# Side-chain changes in a minibinder for a Bartonella DUF465 protein

The target was a DUF465 domain-containing protein from Bartonella, possibly just one domain of it. Its binding site was mostly helical, with a nonpolar patch bordered by charged side chains. All structures and binding outcomes here were computed, not measured.

Target sequence: MSEQEQVDVKLAVAKLKQEHADYDAAIDAMIKAGCDQLQIQRMKKKKLAIKDQLQKLEDRIIPDIIA

Starting minibinder, 94 residues: SKMVILRVRVRAGNEEIVIDIPVPEKNVELLKAVLKLLIFAVQKKDDEAKDLLIDILKDLGVKPEDIEEIIEFVLKARKKGEDVEVEFEVEPIN

Here is the predicted structure of the unmutated complex.
Amino acid sequence: MSEQEQVDVKLAVAKLKQEHADYDAAIDAMIKAGCDQLQIQRMKKKKLAIKDQLQKLEDRIIPDIIA
Amino acid sequence: SKMVILRVRVRAGNEEIVIDIPVPEKNVELLKAVLKLLIFAVQKKDDEAKDLLIDILKDLGVKPEDIEEIIEFVLKARKKGEDVEVEFEVEPIN
Repeated sequence: MSEQEQVDVKLAVAKLKQEHADYDAAIDAMIKAGCDQLQIQRMKKKKLAIKDQLQKLEDRIIPDIIA
Repeated sequence: SKMVILRVRVRAGNEEIVIDIPVPEKNVELLKAVLKLLIFAVQKKDDEAKDLLIDILKDLGVKPEDIEEIIEFVLKARKKGEDVEVEFEVEPIN
């Protein structure tokens, strides 16, 4: 994997981590506000899908401490 | 519940839009999170997430034309290959 490909993967991981955190914050706020339960469930499903994507991408990163 | 203005500034390249959304203060953090998620869903072509987030925004009282303006701006930026940045300011209602 080239140096540029490593940078691209790390950027994608950072973006997905931020998206996951935003879903988590939105879900918490929706629960507290008493929002529609079907919408909350669909948000939770998206959060789980992002977690799976993160795990897959993180497996491709070469740890800096090994180099 | 106290109302405020959430000022949403969306930037890409040398262009920006500014949209002022009246919202209850208690819903500001939810609105910020949902708007950030909407922008990302549009950028990655996730239509299911986009439709869900649009519905949530409408339930929060965001006007459909404001949602559409944000989406169209993000689509234009995506076409150009430009990153999109969003900033929020909370303003009192005068």

Initially, binder helix 1 lay along target K15, E19, D22, Y23, A26, A29 and M30, while helix 2 met target M30, Q39, R42, M43 and K46. Each step made substitutions in the baseline, the best binder so far.

## 1. L37F/L53F

Relative to the baseline, predicted affinity decreased following L37F/L53F. In helix 1, F37 exchanged target E19 for A26 and M43; in helix 2, F53 added target Y23. Binder D55 gained a salt bridge to target R42, but binder K36 lost its bridge to D22. The rings may have crowded the interface.

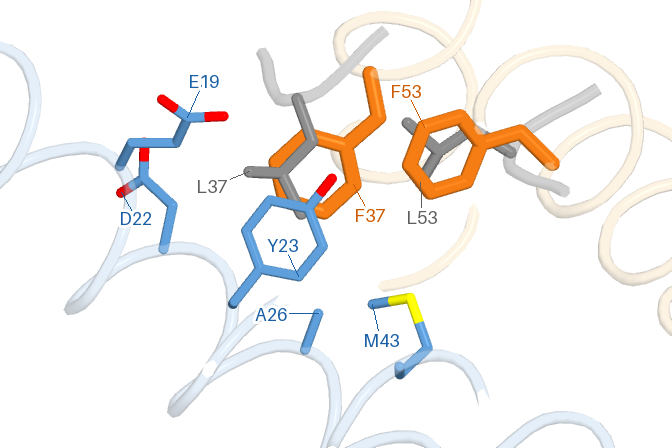
L37F/L53F near target Y23 and M43, with old side chains gray, new ones orange and target residues blue. Dashes in these pictures mark polar contacts in a single prediction; a bond that most other predictions lack is treated as absent in the text.

## 2. L37R/E48A

The L37R/E48A variant's predicted affinity fell sharply, and no reliable pose emerged. Binder L37 had packed against target E19, D22 and Y23, and E48 had paired with K46. Disrupted packing, the missing charge or both could have been responsible.

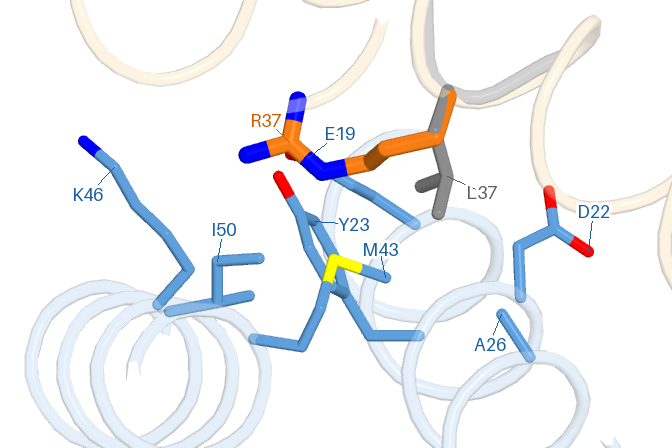
L37R, overlaid on the earlier pose, near target E19, D22 and Y23.

## 3. L53W

L53W was probably a much worse binder, according to the prediction. Leucine had rested on target M43, whereas the tryptophan variant could not be placed confidently. This isolated substitution suggested little room for a large ring.

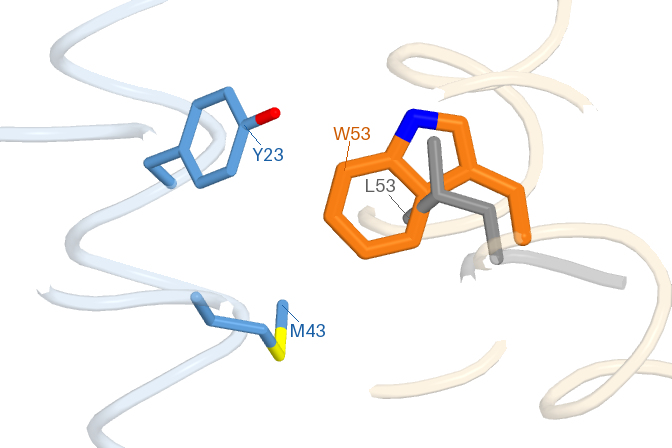
L53W beside target Y23 and M43.

## 4. L52W/D59E

As a result of L52W/D59E, modelled affinity dropped steeply. In helix 2, W52 kept target R42 and M43 but traded Q39 for K46, while the longer E59 only grazed Q39, without aspartate's hydrogen bond. Binder E48 also lost its salt bridge to K46.

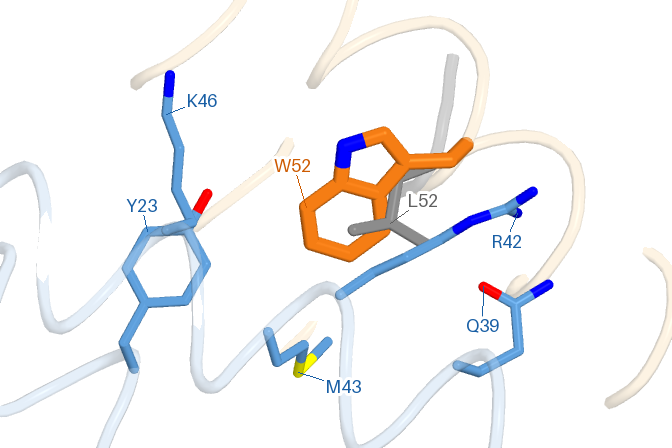
L52W near target Q39, R42, M43 and K46.

## 5. L37V/D59M

Following L37V/D59M, computed affinity fell below the baseline's. The shorter V37 retained target D22 and Y23 but missed E19. Binder M59 packed against target Q39 in place of the hydrogen bond. Either loss could have mattered.

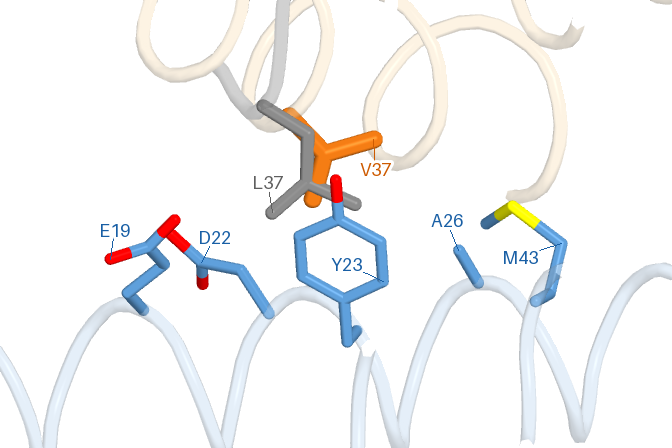
L37V near target E19, D22 and Y23.

## 6. L30E/F40Y

The L30E/F40Y variant's expected affinity decreased. In helix 1, E30 lost target A26 and put a charge against nonpolar A29 and M30, plausibly a poor match. Binder Y40 kept target E19, left K15 and hydrogen-bonded to D22.

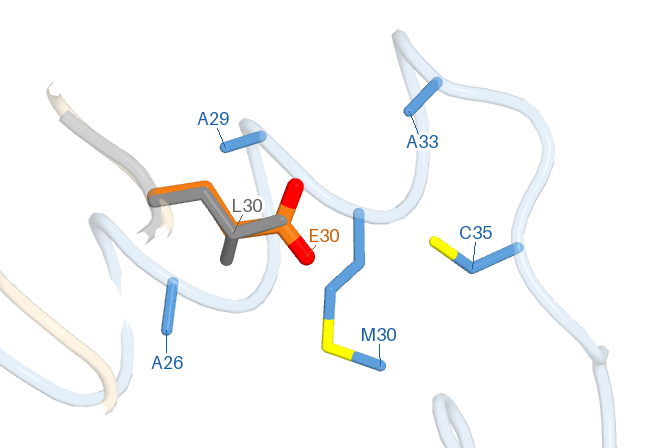
L30E near target A26, A29 and M30.

## 7. D46E/L52W

The prediction marked D46E/L52W as a much weaker binder. Binder loop residue E46 kept the salt bridge to target K46 but approached the like-charged E19. W52 again lost target Q39, and binder K36 lost D22. Both tryptophan-52 variants had fared badly, though each carried another substitution.

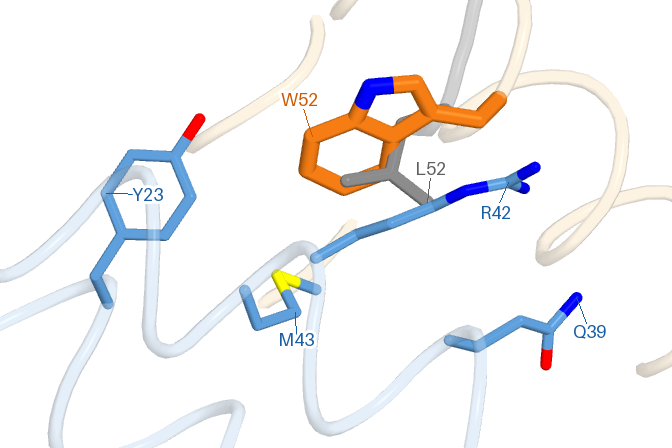
L52W near target Q39, R42 and M43.

## 8. D46T/I56T

With D46T/I56T, predicted affinity declined greatly, leaving no trustworthy pose. Threonine removed the charge with which binder D46 had paired with target K46. It also made position 56 smaller and more polar, probably ill suited to target M30 and M43.

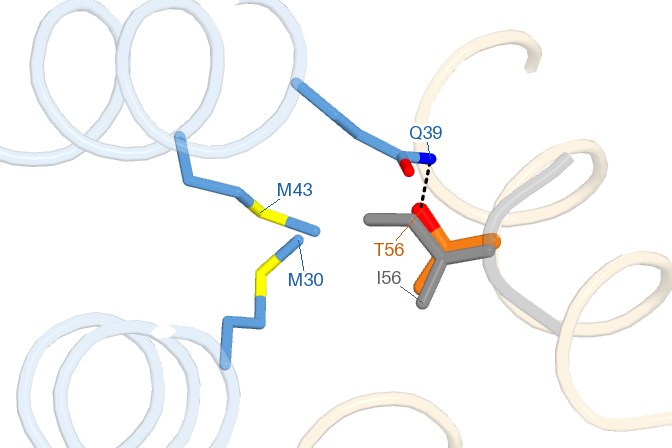
I56T near target M30, Q39 and M43.

## 9. A33E/D46E

Modelled affinity after A33E/D46E was far below the baseline's, and the binding arrangement was unresolved. Binder A33 had sat against target A26, where a long acid might fit poorly and be repelled by nearby D22. Lengthening binder D46, the partner of target K46, may also have contributed.

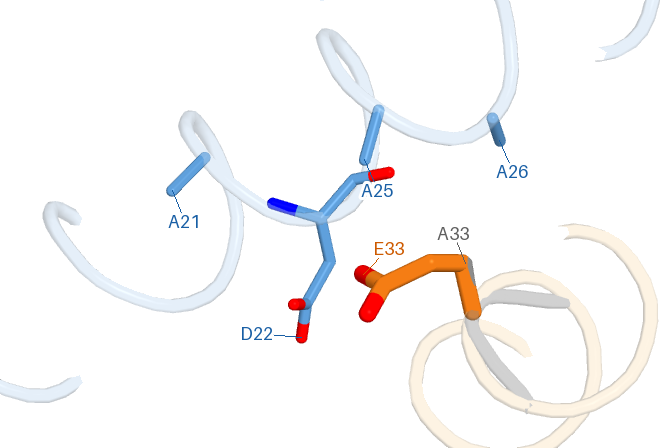
A33E, overlaid on the earlier pose, near target D22, A25 and A26.

## 10. V10L

The V10L variant's predicted affinity was roughly maintained. Neither side chain at this strand 1 position touched the target consistently, and the baseline kept valine.

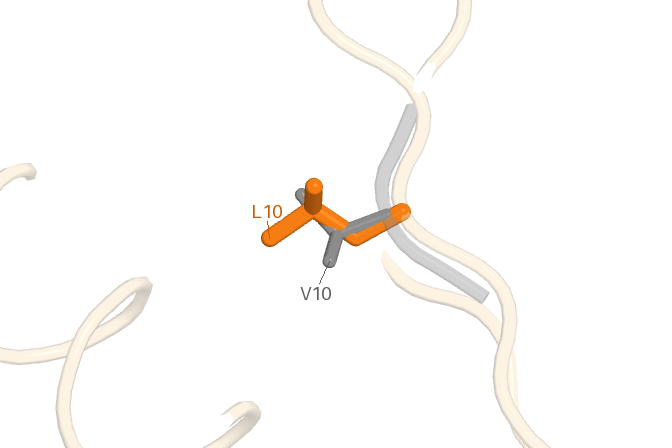
V10L, with no target residue close enough to draw.

## 11. F40A/I93M

F40A/I93M was predicted to be a better binder and became the baseline. Binder A40 kept target E19 but gave up phenylalanine's contact with K15; loop position 93 had no steady target contact before or after. Removing a ring from charged surroundings may have helped, but the contacts did not explain the gain, and neither substitution was tested alone.

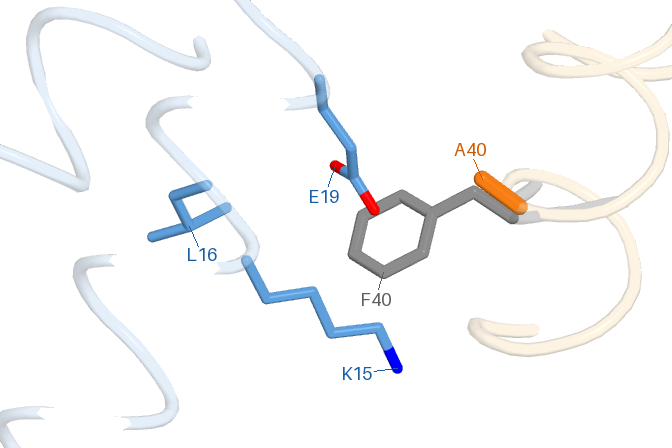
F40A near target K15, L16 and E19.

## 12. E68Q

After E68Q, computed affinity held about level. This helix 3 position made no lasting target contact with or without its charge, and the substitution was not kept.

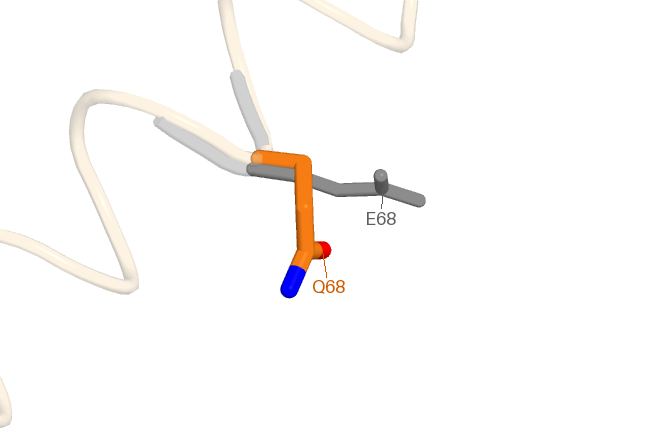
E68Q, with no target residue close enough to draw.

## 13. D46N/D59N

Against the baseline, predicted affinity decreased greatly following D46N/D59N. Binder N59 still hydrogen-bonded to target Q39, but N46 lost the salt bridge and scarcely reached target K46. That pointed toward position 46, although both substitutions removed a charge.

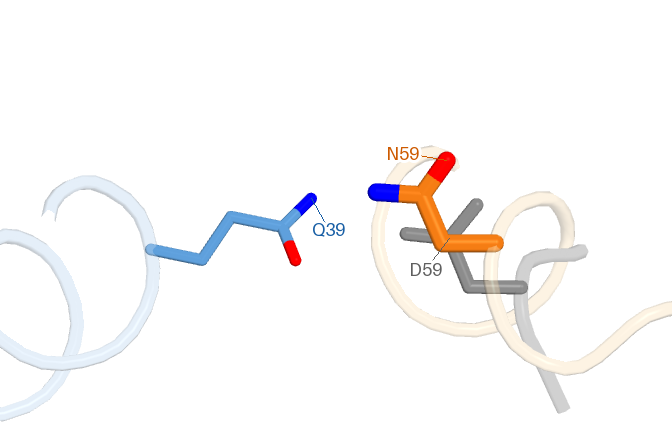
D59N beside target Q39.

## 14. L30F/L52Y

The L30F/L52Y variant's expected affinity fell heavily, with no dependable pose. Binder L30 had covered target A26, A29 and M30, and L52 had covered Q39, R42 and M43. Rigid rings may have fitted these surfaces less well.

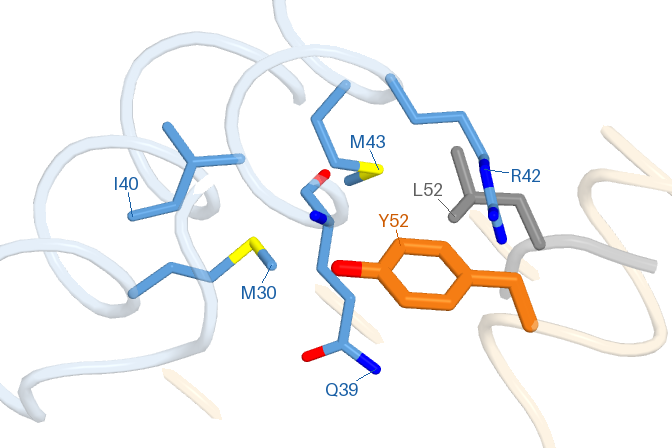
L52Y near target Q39, R42 and M43.

## 15. A33P

A33P was probably a better binder, by the modelling, and joined the baseline. Alanine had touched only target A26; proline also packed against D22 and A25, and binder L37 regained E19. Proline often disrupts helices, but here its compact ring seemed to fill space against the target.

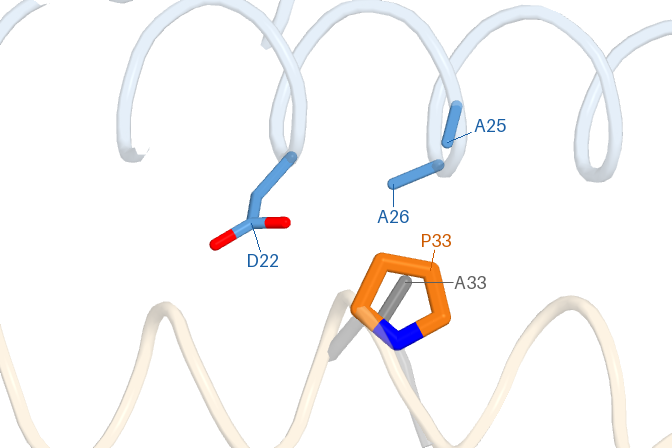
A33P beside target D22, A25 and A26.

## 16. L30M/L37W

As a result of L30M/L37W, predicted affinity dropped sharply. Binder M30 retained only target A29. W37 kept target Y23 but left E19 and D22 for A26, I27 and M43. Binder V34 gained target A26, while binder K36, A40 and I56 lost packing on D22, E19 and M43, respectively, suggesting a displaced interface.

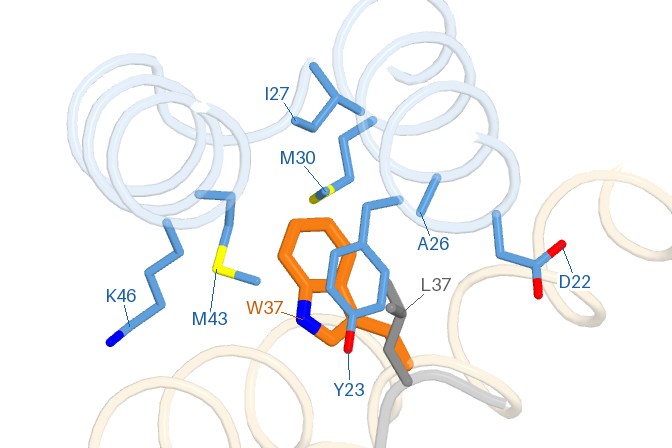
L37W near target Y23, A26, I27 and M43.

## 17. L37R

Following L37R, modelled affinity was far below the baseline's, with no credible pose. Arginine alone was therefore enough to do harm, despite the acidic target E19 and D22 nearby. Leucine's size and nonpolar fit against these residues and Y23 apparently mattered more than a complementary charge.

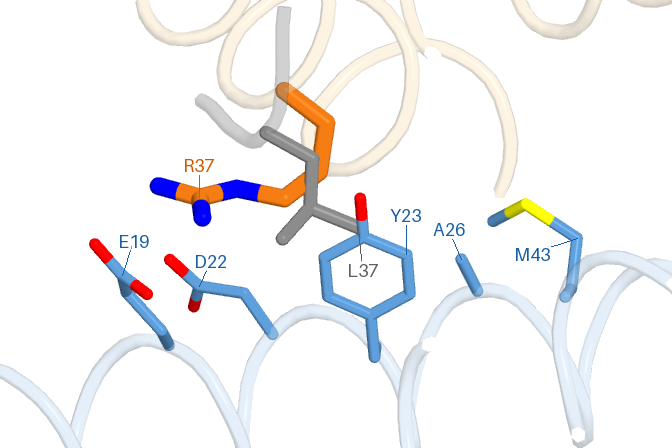
L37R near target E19, D22 and Y23.

## What the predictions favored

The best design carried A33P/F40A/I93M, had a confidently modelled interface and was predicted to bind far better than the start.

Final sequence: SKMVILRVRVRAGNEEIVIDIPVPEKNVELLKPVLKLLIAAVQKKDDEAKDLLIDILKDLGVKPEDIEEIIEFVLKARKKGEDVEVEFEVEPMN

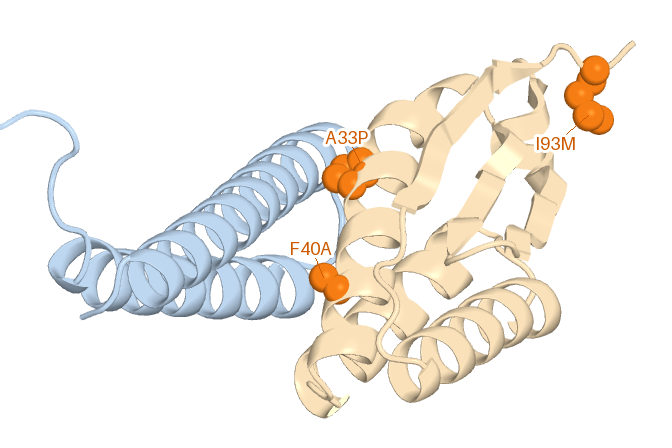
The final complex, with the target pale blue, the binder pale orange and side chains differing from the start as orange spheres.

The predictions favored a core of medium-sized aliphatic binder residues: L30 on target A26, A29 and M30; L37 on E19, D22 and Y23; L52 on Q39, R42 and M43; L53 on M43; and I56 on M30 and M43. Compact side chains suited binder positions 33 and 40, with proline against target D22, A25 and A26, and alanine against E19, though alanine's benefit was never separated from I93M.

Around this core, the favored design paired binder K36 with target D22, K44 with E19, D46 and E48 with K46, and D83 with K15. Binder D59 hydrogen-bonded to target Q39.

The predictions disfavored aromatic rings or charges in the core, most directly L53W and L37R. Variants that shortened core side chains or replaced binder D46 or D59 also fared worse, although paired substitutions left the individual causes uncertain.